# Bridging two strands: a minibinder against a phosphopantetheinyl transferase

An arginine beside a glutamate gives this target site its most distinctive feature: two opposite charges side by side, at the edge of a broad greasy surface. The target is a 4'-phosphopantetheinyl transferase domain-containing protein from Acinetobacter. Enzymes of this family attach a phosphopantetheine arm to carrier proteins.

Target sequence: MEFAKHEHGKPYLLNHTLHFNHSHSQQYYALALSERIKDIGIDVEELDRKVRLDSLAQHAFHSDEYATWQSLEQDREYWFKVWTTKEAVLKASGLGIRLDLNTLNTQAHPTNQGGLCSHELIGTFAYQNFVLGNMILTVAWRSEQSCRGFQFPSIQIHSLDR

Starting binder, 65 residues: MKIYIYIYIIIMKSSILVGPFISDDGKERYAVLAVKPDNLDDYILLSVPPEELDEAIKEAEEFLK

Predicted starting complex, target first:
């Protein structure tokens, strides 16, 4: 879904197509941009955020994700990897109605920082996770919009303090 | 043809984000984002060539007033 936040457009806004998604946490703001990938989502969280991890996971995690998290002795980083991946994929999907999150298997890997996530209702999404200090960030996009065969997008991350 | 995703991260002390990128036509552009501090769904995002950057920043500042 394209978001037209404000229609008082300047001519240069109307002449350039830019797809985007954004996310905020307690300390961070993140913006993802692409000229070519329409269905893109991003989510950011602090790894030390106070959350009732097990309570949320019992409702929101797919059984495979929950089992993996338990095998990792309830590792916090893995929990947030699953969570931010679900959020980014849902945002990229543009679905107006939330899925039952426990039916969305991110297939998040214990150590790898990316993957594919498929669901019957939304299709297939690629994602990549970044752990940067106290922050985890996940970007997700509809797989066929970047990968017409074997080209993955070039992901460039800029940390801006201005 | 390469496909790019540009990601910009700031500490939420700043109301305006300015991020350079290279457009598909090979030309440099700037994304200028301003987000209202009391409503993060209330924002403006501009994409401008370098010569219009100062004007875009000014527009972002006006949006925040």
């Amino acid at each position: 879904m394209e978001f037209a936040k404000h229609e008082h457009g300047k001519p240069y806004l109307l002449n350039h197509t830019l797809h985007f998604n954004h996310s905020h946490s307690q300390q961070y703001y993140a913006l993802a941009l692409s000229e070519r990938i329409k269905d893109i989502g991003i989510d950011v969280e602090e790894l030390d955020r106070k959350v009732r991890l097990d309570s949320l996971a019992q409702h929101a995690f797919h059984s495979d994700e929950y089992a993996t998290w338990q095998s990792l002795e309830q590792d916090r980083e893995y929990w947030f990897k699953v969570w931010t991946t679900k959020e980014a994929v849902l945002k990229a999907s543009g679905l107006g109605i939330r899925l039952d999150l426990n039916t969305l298997n991110t297939q998040a890997h214990p150590t790898n920082q990316g993957g594919l996530c498929s669901h019957e209702l939304i299709g297939t999404f690629a994602y990549q996770n970044f752990v940067l200090g106290n922050m985890i960030l996940t970007v997700a996009w509809r797989s066929e919009q970047s990968c017409r065969g074997f080209q993955f997008p070039s992901i460039q991350i800029h940390s801006l303090d201005r | 043809m390469k496909i790019y995703i540009y990601i910009y991260i700031i500490i939420m002390k700043s109301s305006i984000l300015v991020g350079p990128f290279i457009s598909d036509d090979g030309k440099e552009r700037y994304a200028v984002l301003a987000v209202k501090p009391d409503n993060l769904d209330d924002y403006i995002l501009l994409s401008v060539p370098p010569e219009e950057l100062d004007e875009a920043i000014k527009e972002a500042e006006e949006f925040l007033k």

The charged pair is Glu35 and Arg36 of the target. In the starting model, binder Asp24 forms a salt bridge with Arg36, while the binder's first strand fits between two target strands. Its backbone pairs with target residues around Tyr29 to Leu33 on one side and Ser154 to Leu160 on the other. Binder Ile5, Ile7 and Ile9 cover greasy target residues such as Ile40, Leu137 and Ile155.

Every structure and outcome here comes from a structure prediction model; no assay has measured binding. All mutations are in the binder, and each mutant is compared with the current lead, which at first is the starting design.

## The first loop and the charged corner

Problem: Ser15 sits in the loop after the first strand, with no steady target contact. Can this loop take a rigid residue, as in Ser15Pro?

Solution: The mutant is strongly disfavored by the calculation, and the lead stays unchanged. Pro15 has no reliably predicted position against the target. The contacts don't explain the drop, though proline's restricted backbone may not suit the loop in this pose.

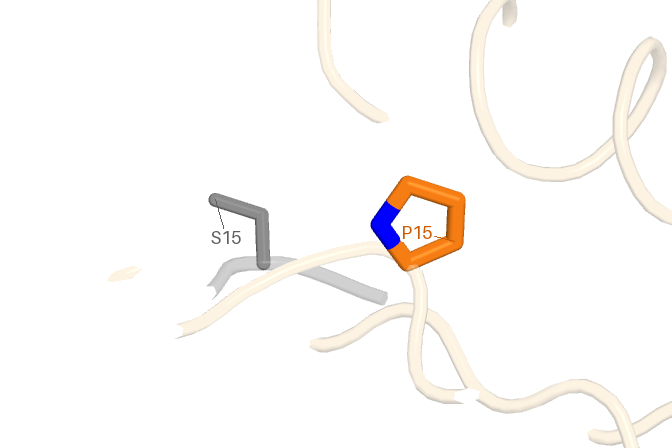
Ser15Pro laid onto the earlier design's pose, with the old side chain gray, the new one orange and no target residue close enough to draw. In every panel, a dashed line is a polar contact in that particular model; the text follows the consensus of the predictions, so the two can differ.

Problem: Asp24 hydrogen-bonds to target Glu35 through its backbone and forms the salt bridge with target Arg36, although its own negative charge lies close to Glu35. Does a longer acid, Asp24Glu, change the balance?

Solution: Predicted affinity is essentially unchanged, so Asp24 stays. Glu24 keeps every one of those contacts, including the nearby like charge. Either acid probably serves because both carry the charge that Arg36 attracts.

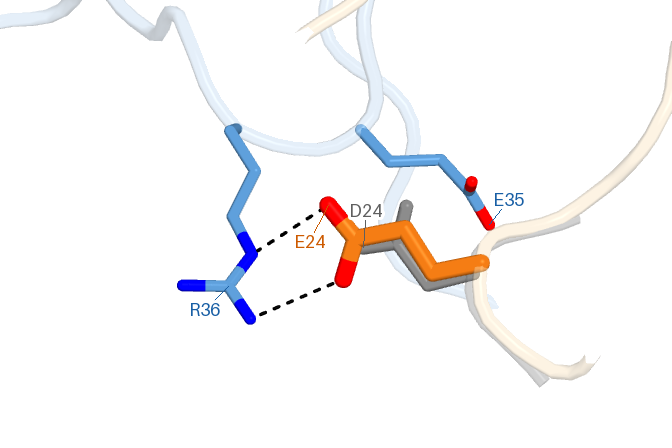
Asp24Glu beside target residues Glu35 and Arg36.

## Along the first two strands

Problem: Leu17, on the second strand, rests against target Leu160. How much does its bulk matter? Leu17Ala trims it.

Solution: The modelled interface deteriorates, and Leu17 is kept. Ala17 hardly reaches Leu160, and a hydrogen bond between binder Ser47 and target His16 also disappears. Losing greasy surface is a likely part of the cause.

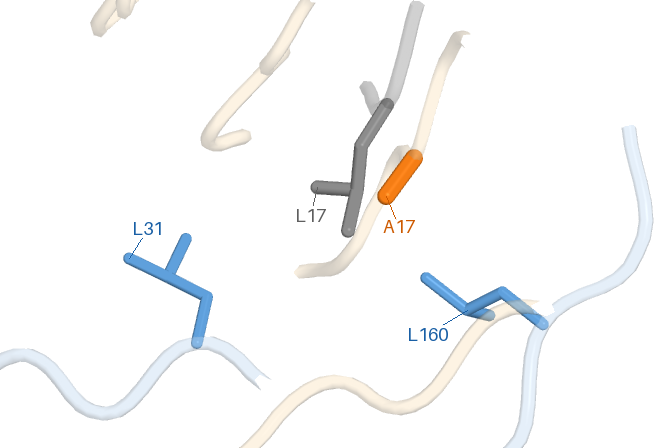
Leu17Ala near target residues Leu31 and Leu160.

Problem: Tyr4 lies against target Ser154 and Gln156, and its backbone hydrogen-bonds to target Ser34. Is the ring needed, or will the small polar side chain of Tyr4Asn do?

Solution: The calculation scores the two about equally, and Tyr4 remains in the lead. Asn4 keeps the backbone hydrogen bond but loses the side-chain packing, which suggests that the ring adds little here.

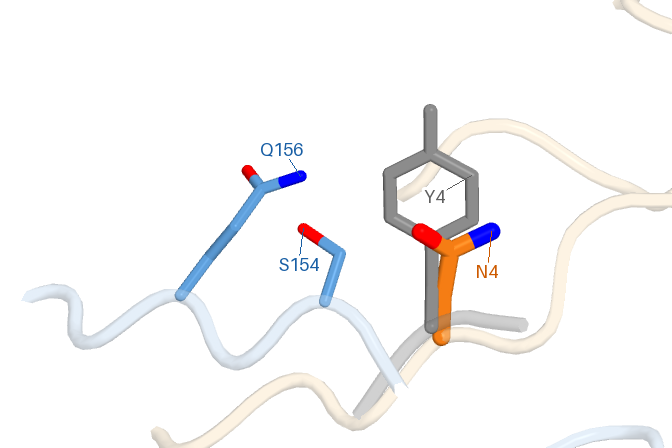
Tyr4Asn near target residues Ser154 and Gln156.

Problem: Ser23, next to the charged corner, hydrogen-bonds to target Glu35. Can a larger polar residue, Ser23Asn, do the same job?

Solution: This mutant is disfavored by the calculation, so Ser23 stays. Asn23 makes only marginal contact with Glu35 and the hydrogen bond is gone. Binder Phe21 and Ser47 also lose their contacts with target His16. Asparagine is polar too, so size may be what fits poorly.

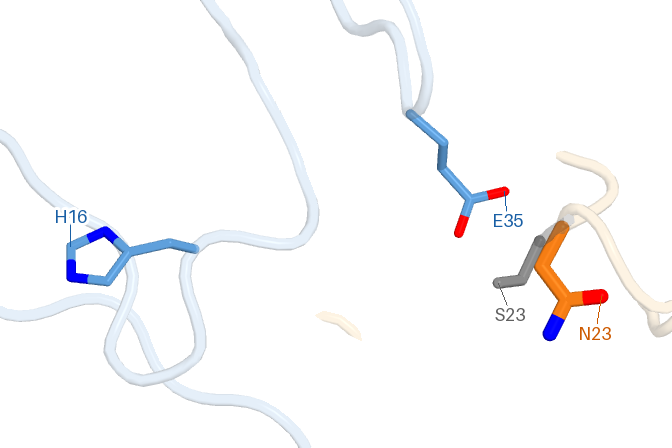
Ser23Asn near target residues His16 and Glu35.

Problem: Ile9, in the middle of the first strand, covers target Met135 and Leu137, and its backbone pairs with target His158 and Leu160. What happens when a polar side chain replaces it, as in Ile9Thr?

Solution: Predicted affinity hardly moves, and Ile9 is retained. The binder does move: Thr9 now hydrogen-bonds to target Asp161, and binder Met1 gains contacts with target Ile37, Pro153 and Ser154. These new contacts may offset the greasy ones lost at position 9.

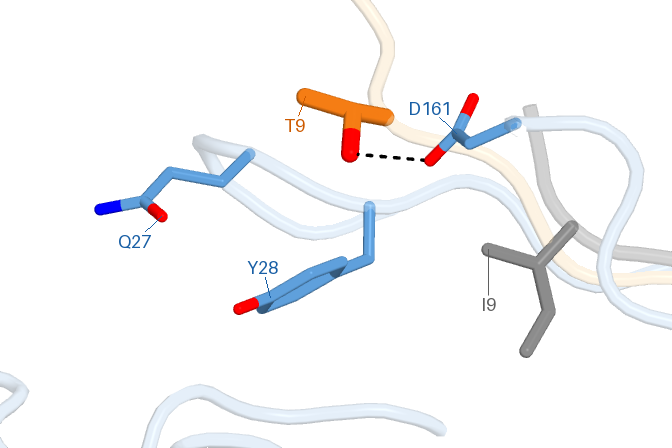
Ile9Thr near target residues Gln27, Tyr28 and Asp161, with the old binder laid onto the new pose.

Problem: Position 4 of the lead still holds the tyrosine that touches target Ser154 and Gln156. Does an even smaller side chain, Tyr4Ser, matter?

Solution: The outcome is again level, and Tyr4 stays. Ser4 keeps the backbone hydrogen bond to target Ser34 without the packing. Elsewhere, binder Leu45 gains target Leu18, while Ile10, Met12 and Val35 each lose a contact. As with asparagine, the ring seems dispensable.

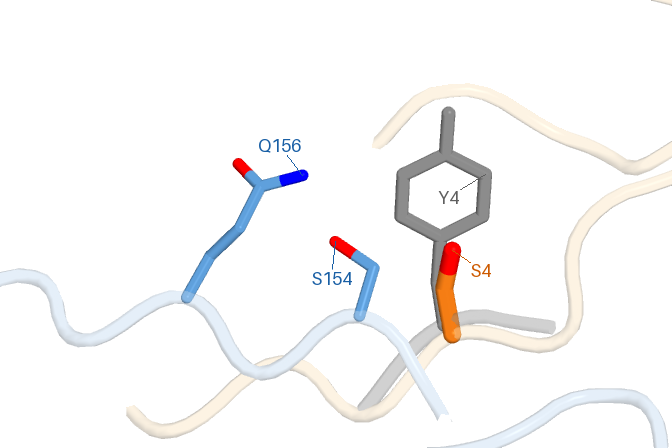
Tyr4Ser near target residues Ser154 and Gln156.

## The two ends of the first strand

Problem: Met12, at the strand's far end, packs against target His24, Gln27, Tyr28 and Tyr29, and its backbone pairs with Gln27. Would a polar side chain, Met12Gln, suit this mixed surface?

Solution: The mutant is favored by the calculation and becomes the current lead, carrying Met12Gln. Gln12 keeps the backbone pairing but packs only on Tyr28, while binder Leu40 gains target Tyr29. Contact count doesn't explain the gain; a polar side chain may simply be more at ease among these partly polar neighbors.

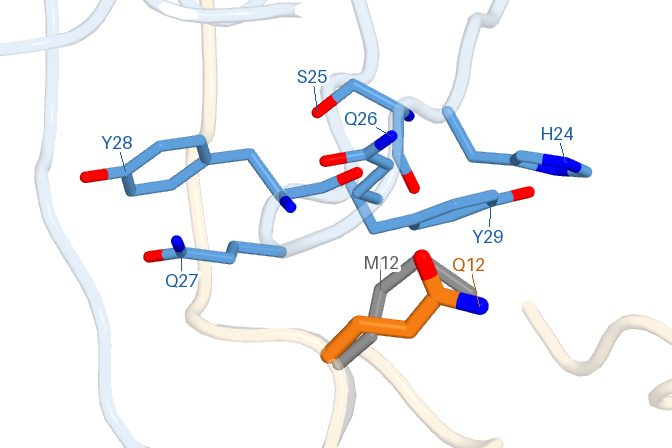
Met12Gln near target residues His24, Ser25, Gln26, Gln27, Tyr28 and Tyr29.

Problem: Near the strand's start, Ile5 fills a greasy patch formed by target Ile37, Ile40, Trp141, Pro153 and Ile155. Its backbone pairs with Ser154 and Gln156. What does a large aromatic residue, Ile5Tyr, do there?

Solution: Predicted affinity is much higher, and the lead now carries Met12Gln + Ile5Tyr. The strand slides along the target by two residues. Tyr5 settles against Arg36, Ile37 and Pro153, while binder Ile7 takes over the patch that Ile5 had filled. A plausible reason is that tyrosine, both aromatic and polar, suits this mixed edge, leaving the greasy patch to isoleucine.

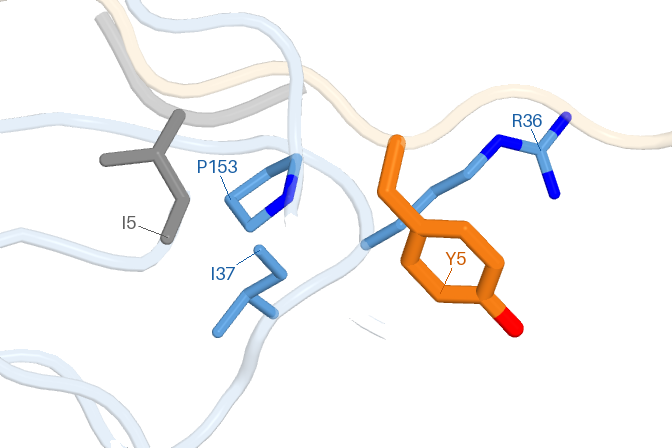
Ile5Tyr near target residues Arg36, Ile37 and Pro153, with the old binder laid onto the new pose.

## The first loop and the outer strands in the new pose

Problem: After the slide, Ser15 touches target Tyr29. How does Ser15Pro fare in this setting?

Solution: The prediction is a near tie, and Ser15 stays. Pro15 rests on Tyr29 just as serine does. The penalty seen in the starting design therefore seems to depend on the pose, not on proline alone.

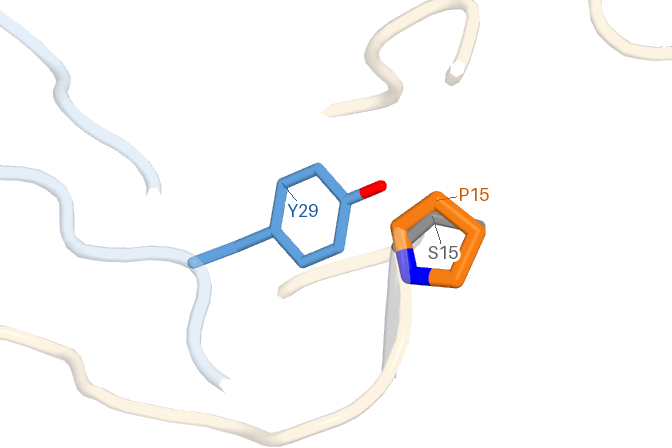
Ser15Pro near target residue Tyr29.

Problem: Leu46, on the fourth strand, packs on target His6. Could an acid, Leu46Asp, engage the histidine differently?

Solution: The modelled interface neither improves nor deteriorates, and Leu46 is kept. Asp46 still touches His6 and adds a hydrogen bond, which may make up for the lost greasy surface.

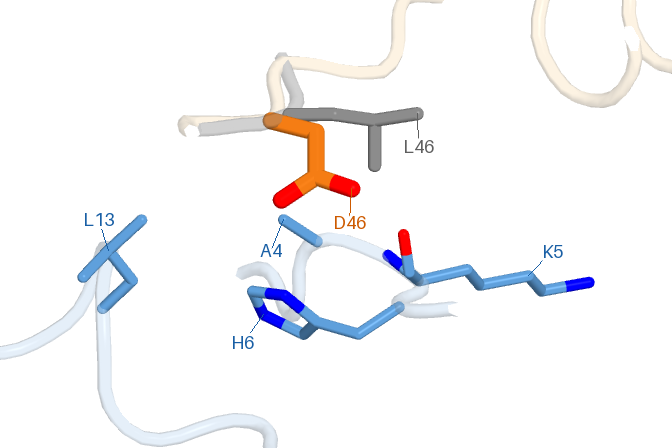
Leu46Asp near target residues Ala4, Lys5, His6 and Leu13.

Problem: Phe21, on the second strand, packs on target Leu18 and Leu33. Does adding a hydroxyl, Phe21Tyr, help?

Solution: Predicted affinity stays level, so Phe21 remains. Tyr21 keeps both leucines, hydrogen-bonds to target His16 and touches Glu35. The extra contacts bring no predicted gain, and nothing in the model shows why.

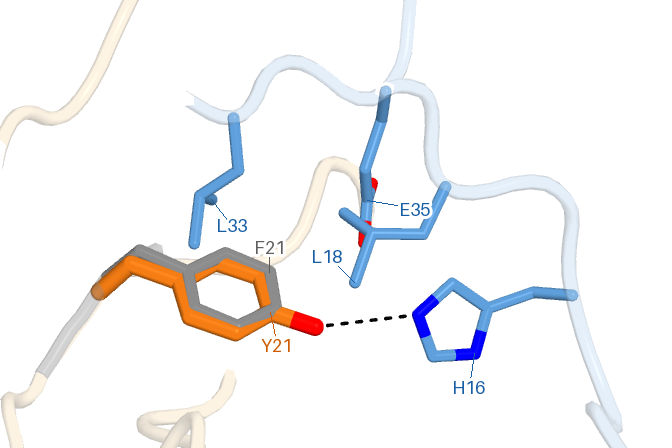
Phe21Tyr near target residues His16, Leu18, Leu33 and Glu35.

Problem: Glu52, on the helix, only grazes target His6. Does its charge matter, or can Glu52Asn remove it?

Solution: There is no meaningful change, and Glu52 stays. Asn52 has no steady target contact, while binder Val48 gains target Tyr12. A residue this peripheral probably has little influence.

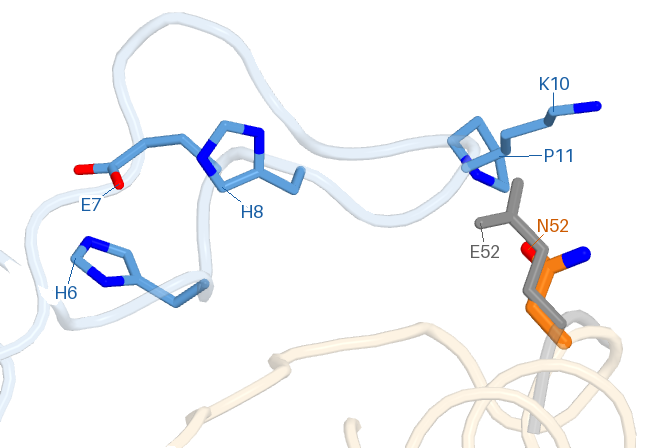
Glu52Asn near target residues His6, Glu7, His8, Lys10 and Pro11.

## From Asp161 to His24

Problem: Lys13, just past the first strand, packs on target Tyr28 and forms a salt bridge with target Asp161. Can an aromatic residue, Lys13Phe, replace it?

Solution: The calculation disfavors this mutant, and Lys13 stays. Phe13 packs on target Tyr29 but has no charge to offer Asp161. The pose also shifts, and binder Tyr5 leaves Arg36 for Ile40 and Gln128. Loss of the salt bridge likely contributes.

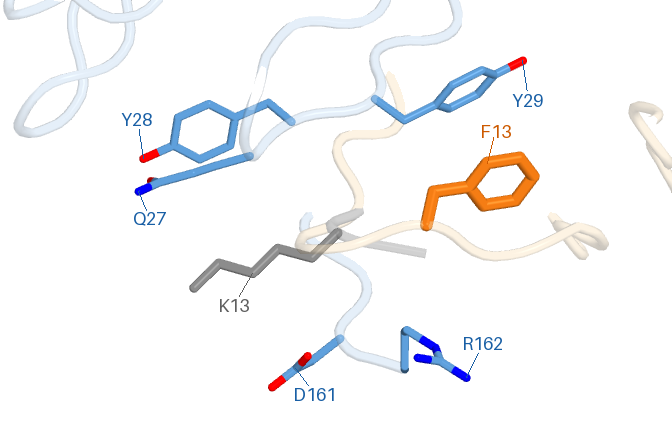
Lys13Phe near target residues Gln27, Tyr28, Tyr29, Asp161 and Arg162.

Problem: Val35, on the third strand, packs on target His22 and Tyr29. Is there anything to gain from the slightly larger Val35Ile?

Solution: Predicted affinity is about the same, and Val35 is retained. Ile35 touches the same two residues, while binder Leu17 loses target Leu31. Two greasy side chains so alike would be expected to behave similarly.

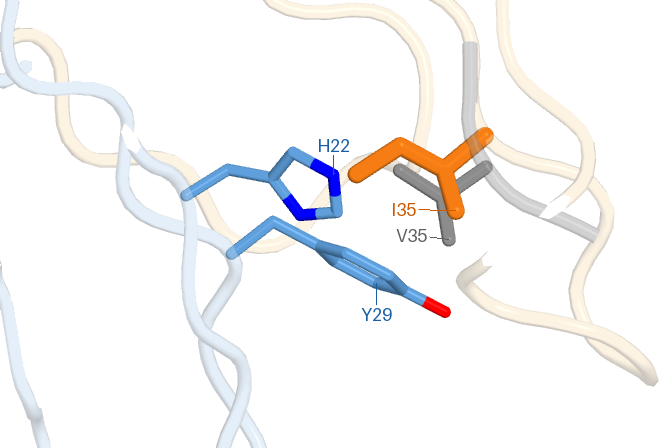
Val35Ile near target residues His22 and Tyr29.

Problem: Leu40, in a loop, packs on target His24. Is that side chain needed, or is Leu40Ala enough?

Solution: The two come out even, and Leu40 stays. Ala40 gives up His24, but its backbone hydrogen-bonds to target His22, which may compensate.

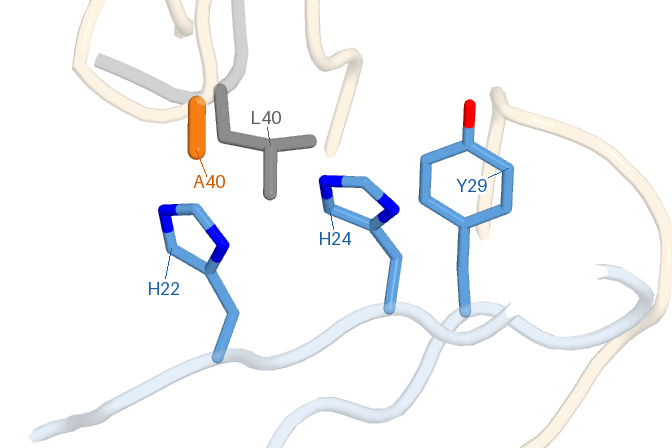
Leu40Ala near target residues His22, His24 and Tyr29.

The best design overall is therefore the starting binder with Met12Gln + Ile5Tyr, and its predicted affinity is far higher than the start's.

Final binder: MKIYYYIYIIIQKSSILVGPFISDDGKERYAVLAVKPDNLDDYILLSVPPEELDEAIKEAEEFLK

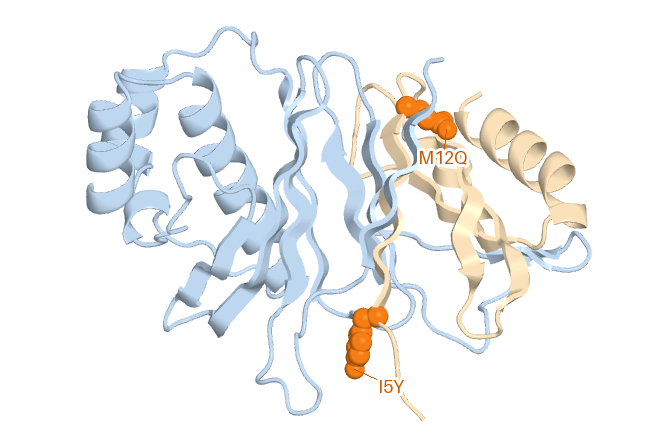
The whole final complex, with the target pale blue, the binder pale orange and the side chains that differ from the start shown as orange spheres.

## What this target wants from a binder

The predictions favor a strand that pairs with target strands on both sides and presents greasy side chains to the surface between them. In the final model, Ile7, Ile9 and Ile11 do this, covering target residues from Ile37 to Leu137. Only position 9 was tested, before the slide, and threonine was tolerated there as the binder shifted.

At the strand's ends, the predictions favor tyrosine at position 5, beside Arg36 and Pro153, and glutamine at position 12. Tyrosine's large gain was seen with Gln12 already present, so its effect without Gln12 is unknown.

Around this core, position 17 needs greasy bulk, position 23 favors serine over asparagine, and position 24 accepts either acid opposite Arg36. Position 13 favors lysine, which can pair with Asp161, over phenylalanine.

Positions 4, 21, 35, 40, 46 and 52 tolerate the changes tried, so they leave room for other design goals. The predictions advise against trimming Leu17, enlarging Ser23 to asparagine or giving up the charge of Lys13. Proline at position 15 calls for caution: it is strongly disfavored in the original pose, yet neutral in the final one.